# Antibody recognition of a Typha pectinesterase inhibitor-like protein

The target was pectinesterase inhibitor 12-like, from Typha: MTRAKSEVRKILKAETMNHYVKSCLETCRNLYSDCISTLADSIKAIKSGRYEDAKIWISSAVDAPGTCEDGFKEGSLKSPLTKDNGALFNLTAIALAVTSLL

The starting antibody Fv, numbered sequentially along each chain, was: VH: QVQLVQSGAEVKKPGASVKVSCKASGYSFEWHSLSWVRQAPGQGIEWMGWIDMNIDITNYAQKVQGRVTMTTDRSTSTAYMDLRSLRSDDTAVYYCARLLLLLPSPSPYVDRGTVWGQGTTVTVSS VL: DVVMTQSPLSLPVTLGQPASISCRSSQSLVYKRGNNLLNWFQQRPGQSPRRLIYKASNRASGVPDRFSGSGSGTDFTLKISRVEAEDVGFYYCMQSLRLPLTFGGGTKVEIK

The two are predicted to dock like this:
Amino acid sequence: MTRAKSEVRKILKAETMNHYVKSCLETCRNLYSDCISTLADSIKAIKSGRYEDAKIWISSAVDAPGTCEDGFKEGSLKSPLTKDNGALFNLTAIALAVTSLL
Amino acid sequence: QVQLVQSGAEVKKPGASVKVSCKASGYSFEWHSLSWVRQAPGQGIEWMGWIDMNIDITNYAQKVQGRVTMTTDRSTSTAYMDLRSLRSDDTAVYYCARLLLLLPSPSPYVDRGTVWGQGTTVTVSS
Amino acid sequence: DVVMTQSPLSLPVTLGQPASISCRSSQSLVYKRGNNLLNWFQQRPGQSPRRLIYKASNRASGVPDRFSGSGSGTDFTLKISRVEAEDVGFYYCMQSLRLPLTFGGGTKVEIK
């Protein structure tokens, strides 16, 4: 009984951490999806001459990888997505730089 | 803990320049944009512009376009706002603020990215 | 520019009573998925502002549940269900859909 109660506590703690990590990963997936959709809308805006709309939307997309990383940092966890977030940041930063020249 | 610590108060004469610093700590500086706003005595808040960190891409409000330069020093996690050709109506408290421009979908962490510096009083008087 | 208009400019309230602040934008703040990109900030005397509400109705972390936001499109409301002494200060709305980012003129909340 005592050993069984100890094992139950260990399982519950591990499952709680799994739920937090899963929540962070789900949040990051939603951020990535929104980033892609926002970049697509920005292309449409650029094609129709609405450059200021594109600038604010791409600038918002640039914040997505940082927002993803912040979730893991708040939980005192090392992000498993740091490399992917770096790549996304570089892509959105390039998009913003190009748009800012228009 | 995320903090933005600004440089101290400045007294300037018309025609001079002021450079306000904003040092960030407690987060990865390069991942986020930083806004500058100001609040004149007894007045509301006016957005001056932002800088996207690490790439130094800026957007300035039209009212200050041509007089303002926003830069960063990534090695010290410090942002700077340089306002030139000062006038008496530039007298204000200047703030740096980490205002996240959120994508359409909600994020449970968006509110943790909103941090304001303590403010820097700039007085422009003859 | 998107003009943000707040009312009232001054709101004296009695402790424990509700308070309501209005914000109107000159353009719709609705973006994708029905999100209204409207924020509410609180600035206590002598302090920097802090965010209370984002996306019109979502409380920021650590904000008491006596604060609530509502509205959509161009008309938005911040409510304080039971005003406490610590709620004294200025309240600002801000839109984040269009450049430049624009704030309302502010509402001073003070105790009668």

All structures here were modeled, and every effect on binding is a prediction drawn from them, not a measurement.

## Round 1

The starting design, which served as the first baseline, received two replacements: heavy serine 105 to tyrosine and light serine 96 to glycine. Ser105, in CDR-H3, had hydrogen-bonded to target Asp34, while Ser96 only grazed target Ile56.

Predicted binding stayed put, and neither replacement was kept. Tyr105 lay against target Asn30 instead, and Gly96 remained peripheral. The new packing may have offset the lost hydrogen bonds.

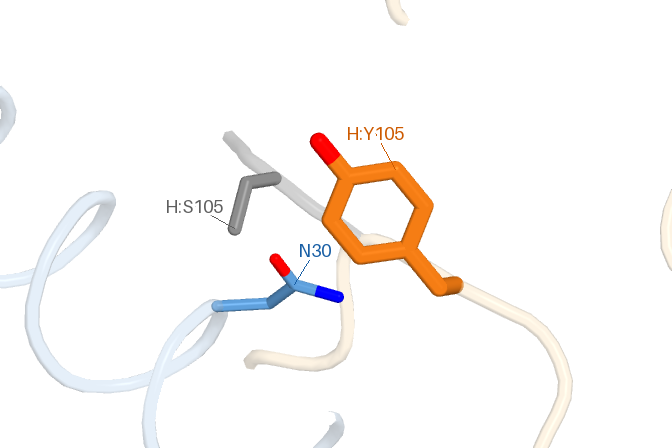
Heavy serine 105 to tyrosine near target Asn30, with the old binder overlaid on the new pose (old side chain gray, new orange, target blue). In every panel, a dashed line is a polar contact in that particular model; the text follows the consensus of the predictions, so the two can differ.

## Round 2

The replacements were heavy arginine 112 to glutamate and light leucine 99 to tryptophan. Arg112 had formed a salt bridge with target Glu74, and Leu99 had rested on target Ile56.

Predicted affinity was about the same, so the baseline stood. Glu112 made no lasting contact, as suits an acid facing another acid. Trp99 covered target Glu52 and Ile56 and made a backbone hydrogen bond to Asp53, possibly compensating.

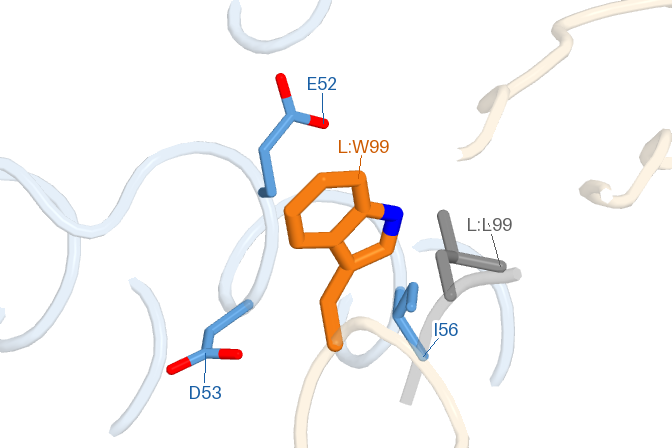
Light leucine 99 to tryptophan beside target Glu52, Asp53 and Ile56.

## Round 3

This round changed heavy serine 33 to asparagine and heavy tyrosine 109 to lysine. The Ser33 backbone had hydrogen-bonded to target Asp63, and Tyr109 had lain over target Cys24, Thr27 and Gly71.

The computed affinity came out flat, leaving the baseline in place. Asn33 kept the backbone bond and added one to target Ser59, which heavy Asp52 released. Lys109 found no regular partner, suggesting that the aromatic contact was not essential.

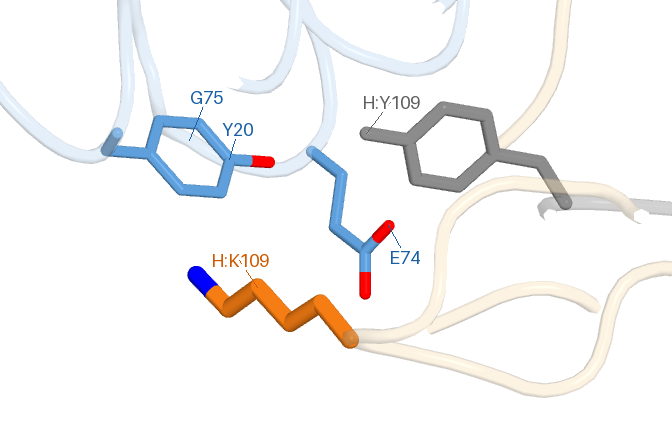
Heavy tyrosine 109 to lysine near target Tyr20, Glu74 and Gly75, with the old binder overlaid on the new pose.

## Round 4

The replacements were heavy histidine 32 to tyrosine and heavy leucine 100 to tyrosine. His32, in CDR-H1, had touched target Gly66 and hydrogen-bonded to Asp70. Leu100 had leaned on target Asp63.

With both in place, the complex was predicted to form about as readily, and the baseline was retained. Tyr32 preserved the histidine's contacts and added a bond to the target Gly66 backbone, but Tyr100 merely brushed target Thr67. A gain and a loss may have canceled.

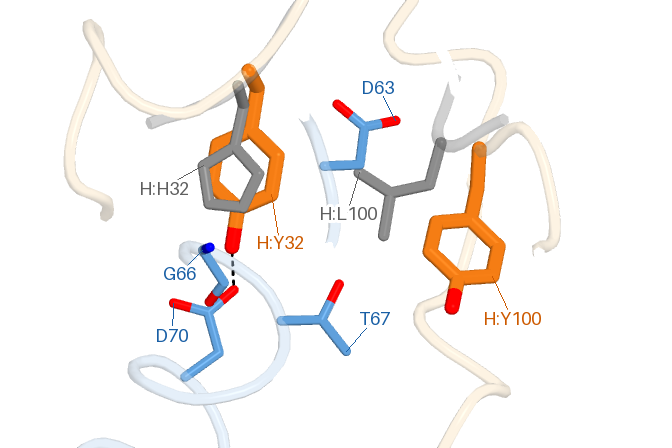
Heavy histidine 32 to tyrosine and leucine 100 to tyrosine among target Asp63, Gly66, Thr67 and Asp70.

## Round 5

The heavy chain took three replacements: tryptophan 31 to threonine, tryptophan 50 to leucine and leucine 100 to alanine. Trp31 had spread across target Pro65, Gly66, Glu69, Asn85, Gly86 and Phe89. Trp50 had covered target Ile56 and Ser59, and Leu100 had met Asp63.

So altered, the antibody was expected to bind worse, and it was set aside. No reliable bound arrangement emerged. All three side chains had shrunk, so lost packing surface was a plausible cause, though none could be singled out.

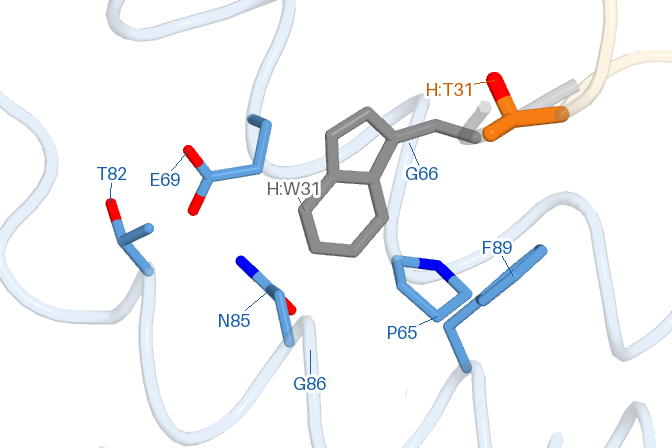
Heavy tryptophan 31 to threonine, with target Pro65, Gly66, Glu69, Asn85, Gly86 and Phe89.

## Round 6

This round combined heavy glycine 26 to asparagine, heavy serine 107 to threonine and light tyrosine 31 to phenylalanine. Gly26 had skimmed target Lys73, Ser107 had touched target Thr27, and Tyr31 had rested on target Trp57.

The replacements left predicted binding essentially unchanged and were dropped. Asn26 held no contact, while Thr107 and Phe31 kept their predecessors' partners. The ring at light 31 apparently packed adequately without its hydroxyl.

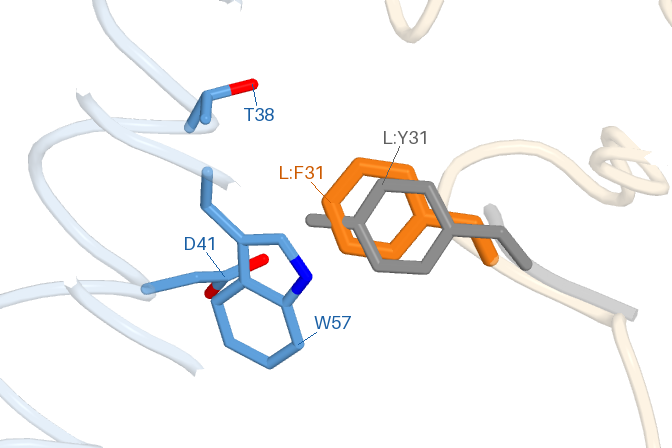
Light tyrosine 31 to phenylalanine beside target Thr38, Asp41 and Trp57.

## Round 7

The replacements were heavy asparagine 59 to methionine and heavy leucine 103 to phenylalanine. Asn59 had been at the fringe of target Glu52 and Lys55. Leu103 had nestled among target Leu31, Asp34, Cys35 and Thr38.

Modeled binding stayed where it was, as did the baseline. Met59 settled against target Lys55, and Phe103 gave up Thr38 while reaching Ser60, Ala61 and Ala64. Heavy Trp50 lost target Ile56, so the added bulk seemed to redistribute packing more than improve it.

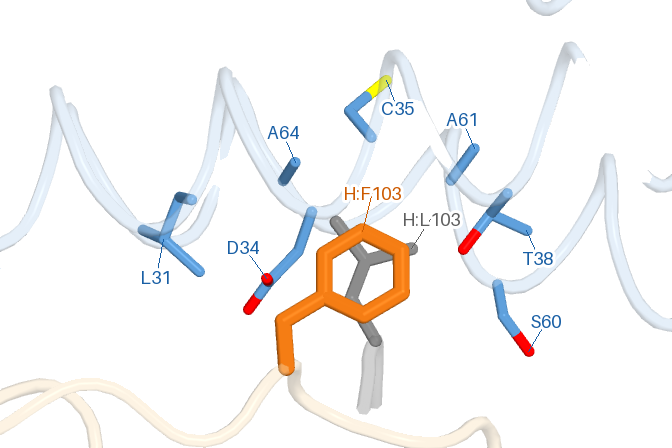
Heavy leucine 103 to phenylalanine among target Leu31, Asp34, Cys35, Thr38, Ser60, Ala61 and Ala64.

## Round 8

Three heavy replacements came together: serine 28 to threonine, histidine 32 to arginine and aspartate 52 to leucine. Ser28 had grazed target Lys73, and His32 had met target Gly66 and Asp70. Asp52, in CDR-H2, had bonded to target Ser59 and touched Leu96, while lying near the like-charged Asp63.

Predicted affinity rose, and this variant became the baseline. Thr28 hydrogen-bonded to target Asp70 and Lys73. Arg32 formed a salt bridge with Asp70 and hydrogen bonds to Thr67 and the Gly66 backbone. Leu52 packed against target Val62, Phe89 and Ala93.

Adding a positive charge and removing a negative one probably suited this acidic stretch, while leucine matched the adjoining nonpolar patch. Their separate contributions were unresolved.

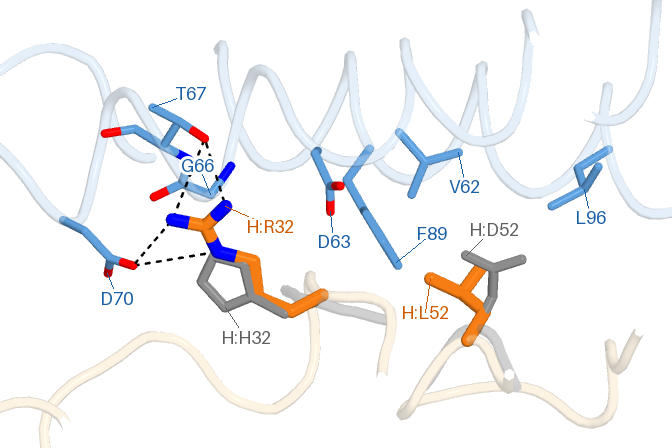
Heavy histidine 32 to arginine and aspartate 52 to leucine, with target Val62, Asp63, Gly66, Thr67, Asp70, Phe89 and Leu96.

## Round 9

The heavy replacements were leucine 52 to tryptophan, isoleucine 57 to tyrosine and leucine 102 to methionine. On the target, Leu52 had touched Val62, Phe89 and Ala93; Ile57 had touched Leu96 and Ala97; and Leu102 had touched Ser60 and Ala64.

The affinity estimate was level, and the baseline held. Trp52 met target Ser59, Val62 and Leu96, Tyr57 met Leu96 and Ser100, and Met102 kept only Ser60. The nonpolar patch appeared to accept larger rings without rewarding them.

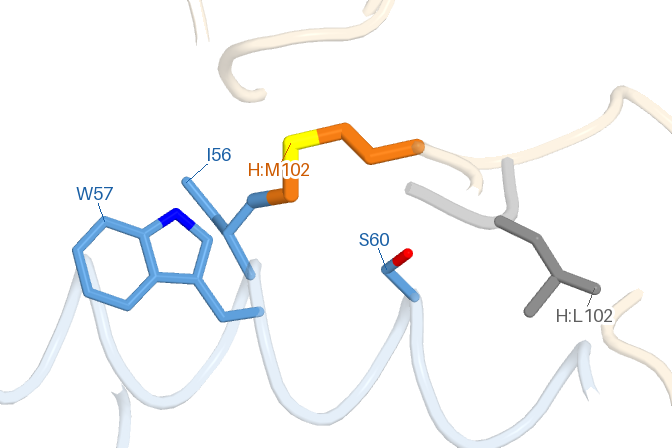
Heavy leucine 102 to methionine near target Ile56, Trp57 and Ser60, with the old binder overlaid on the new pose.

## Round 10

This round changed heavy arginine 32 to proline, heavy tyrosine 109 to serine and light leucine 37 to asparagine. Arg32 had engaged target Gly66, Thr67 and Asp70, and Tyr109 had touched target Tyr20. Leu37 had no regular partner.

The complex was predicted to form less readily, and the variant was discarded. The antibody shifted on the target. Pro32 touched target Val62 and Asp63, Ser109 and Asn37 held nothing, and heavy Trp31 lost target Gly66, Glu69 and Asn85. Proline cannot donate hydrogen bonds and constrains the backbone, so it may have disturbed its neighbor too.

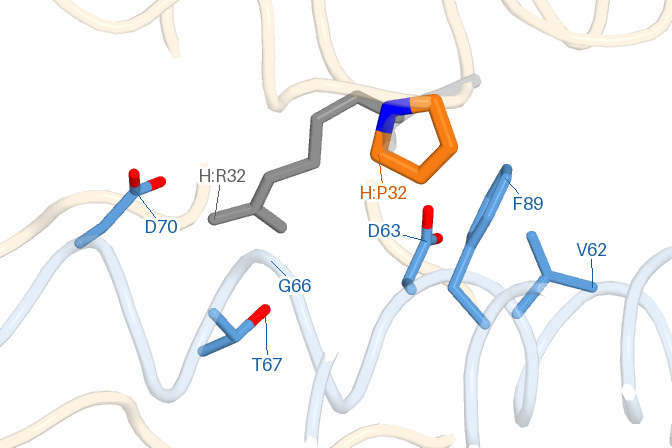
Heavy arginine 32 to proline, with target Val62, Asp63, Gly66, Thr67, Asp70 and Phe89.

## Round 11

The heavy replacements were threonine 28 to serine, arginine 32 to proline and proline 104 to phenylalanine. Thr28 had bonded to target Asp70 and Lys73, Arg32 had engaged Gly66, Thr67 and Asp70, and Pro104 had brushed Asp34.

With these changes, the antibody was expected to bind worse, so the baseline remained. Ser28 kept only a bond to target Asp70, Phe104 lay on Asp34, and Pro32 had no lasting contact. Heavy Trp31 lost the same partners as in round 10, pointing to the shared proline as the likely cause.

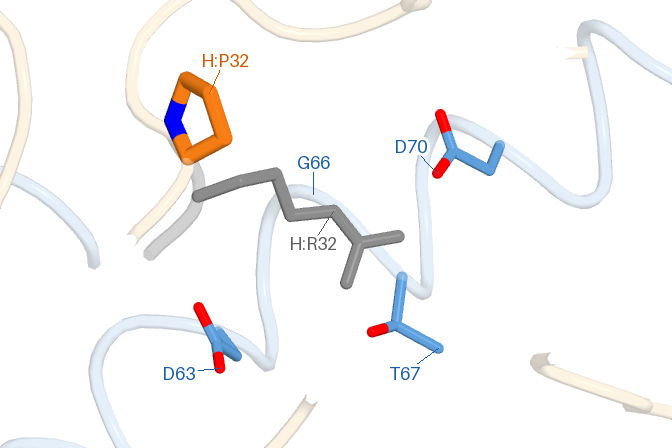
Heavy arginine 32 to proline near target Asp63, Gly66, Thr67 and Asp70.

## Round 12

Two replacements fell in CDR-H3: heavy leucine 102 to alanine and heavy proline 104 to leucine. Leu102 had packed against target Ser60 and Ala64, whereas Pro104 had scarcely reached target Asp34.

The pair strengthened predicted binding and was carried forward. Ala102 only grazed target Ser60, and Leu104 rested on Asp34. Heavy Arg32 gained a salt bridge with target Asp63, and heavy Trp50 moved from target Leu96 to Ile56. Removing bulk and a rigid proline may have let the loop settle differently.

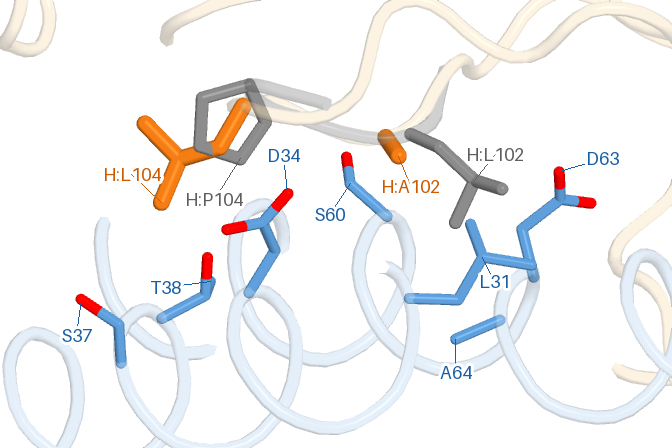
Heavy leucine 102 to alanine and proline 104 to leucine, with target Leu31, Asp34, Ser37, Thr38, Ser60, Asp63 and Ala64.

## Round 13

The replacements were heavy threonine 28 to histidine and heavy proline 108 to serine. Thr28 had hydrogen-bonded to target Asp70, and Pro108 had skimmed target Thr27.

Predicted binding went down, and neither was kept. His28 bonded to target Asp70 and packed against Glu69, Asp70 and Lys73, while Ser108 held nothing. However, heavy Arg32 lost its bond to the target Gly66 backbone, and heavy Arg98 switched from target Asp63 to Asp70. Either this disturbed network or a looser CDR-H3 could have outweighed the extra packing.

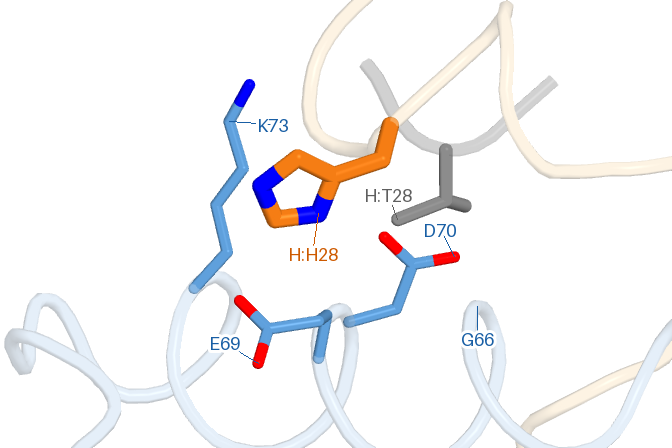
Heavy threonine 28 to histidine beside target Gly66, Glu69, Asp70 and Lys73.

## Round 14

This round combined heavy tyrosine 27 to leucine, heavy leucine 52 to isoleucine and light arginine 33 to lysine. Tyr27 had grazed target Lys73, Leu52 had touched target Val62 and Leu96, and Arg33 had formed a salt bridge with target Asp34.

Predicted affinity fell, and the baseline stood. Leu27 made a backbone bond to target Lys73, and Ile52 added Phe89. Lys33 lost the salt bridge, and light Leu97 lost its backbone bond to target Trp57. The weakened light-chain attachment was a plausible cause, since lysine retains arginine's charge but not its reach or geometry.

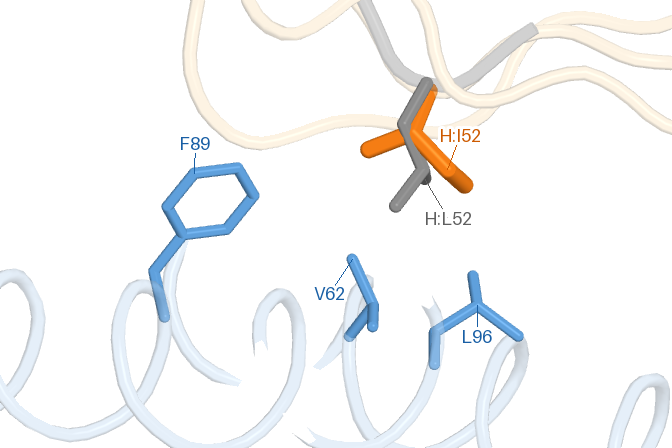
Heavy leucine 52 to isoleucine against target Val62, Phe89 and Leu96.

## Round 15

The replacements were heavy glutamate 30 to aspartate, heavy leucine 104 to phenylalanine and light arginine 98 to lysine. Glu30 had brushed target Phe89, and Leu104 had rested on target Asp34. Arg98 had paired with target Asp53, close to the like-charged target Arg50.

The computed affinity dropped sharply, and the variant was set aside. Asp30 held no contact, but Phe104 still touched target Asp34 and Lys98 still paired with Asp53. Light Leu97 lost its bond to target Trp57, and light Leu99 left target Lys55. These modest changes did not explain so large a decline.

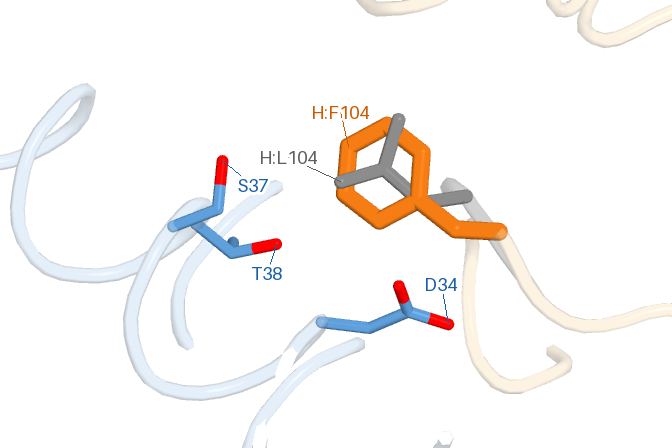
Heavy leucine 104 to phenylalanine near target Asp34, Ser37 and Thr38.

## Round 16

The replacements were heavy leucine 52 to isoleucine and light serine 96 to threonine. Leu52 had touched target Val62 and Leu96, and Ser96 had grazed target Ile56.

The complex was predicted to form more readily, and both were kept. Ile52 extended its packing to target Ser59 and Phe89. Thr96 stayed peripheral, although nearby light Arg98 now packed against target Asp53. Isoleucine's branched shape may have fitted the patch better, but it had also appeared in the weaker variant of round 14, so the outcome evidently depended on its companions.

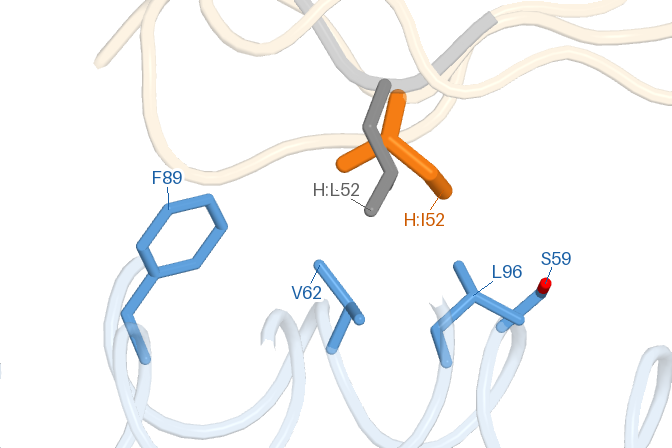
Heavy leucine 52 to isoleucine against target Ser59, Val62, Phe89 and Leu96.

## The final design and the target's preferences

The best design overall came from round 16: VH: QVQLVQSGAEVKKPGASVKVSCKASGYTFEWRSLSWVRQAPGQGIEWMGWIIMNIDITNYAQKVQGRVTMTTDRSTSTAYMDLRSLRSDDTAVYYCARLLLALLSPSPYVDRGTVWGQGTTVTVSS VL: DVVMTQSPLSLPVTLGQPASISCRSSQSLVYKRGNNLLNWFQQRPGQSPRRLIYKASNRASGVPDRFSGSGSGTDFTLKISRVEAEDVGFYYCMQTLRLPLTFGGGTKVEIK

It differed from the start at heavy Thr28, Arg32, Ile52, Ala102 and Leu104 and at light Thr96. Its predicted binding was far better, with moderate confidence in the modeled interface.

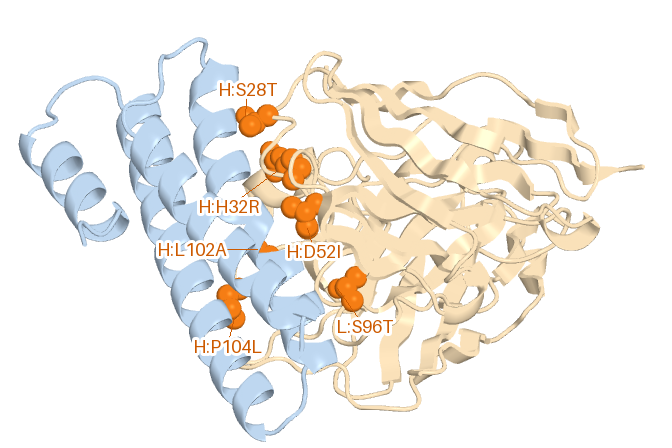
The final complex, with the target pale blue, the antibody pale orange and side chains that differ from the start as orange spheres.

The predictions favored positive charge and hydrogen-bond donors facing the target's acidic helices. Heavy Arg32 bridged target Asp63 and Asp70, supported by a small hydroxyl side chain at heavy 28 and by heavy Arg98. Light Lys32, Arg33 and Arg98 paired with target Asp41, Asp34 and Asp53, respectively.

They also favored nonpolar packing: a broad ring at heavy 31 over target Pro65, Gly66 and Phe89, tryptophan at heavy 50 against Ile56, and a branched aliphatic residue at heavy 52 against Val62, Phe89 and Leu96. In heavy CDR-H3, alanine at 102 with leucine at 104 was preferred, while positions 105, 109 and 112 seemed more tolerant.

The predictions argued most consistently against proline at heavy 32. Less certainly, because the replacements came in groups, they disfavored an acid at heavy 52, shrinking the heavy tryptophans, histidine at heavy 28 paired with serine at 108, and lysine in place of light Arg33 or Arg98. Added bulk or extra contacts did not reliably improve predicted binding.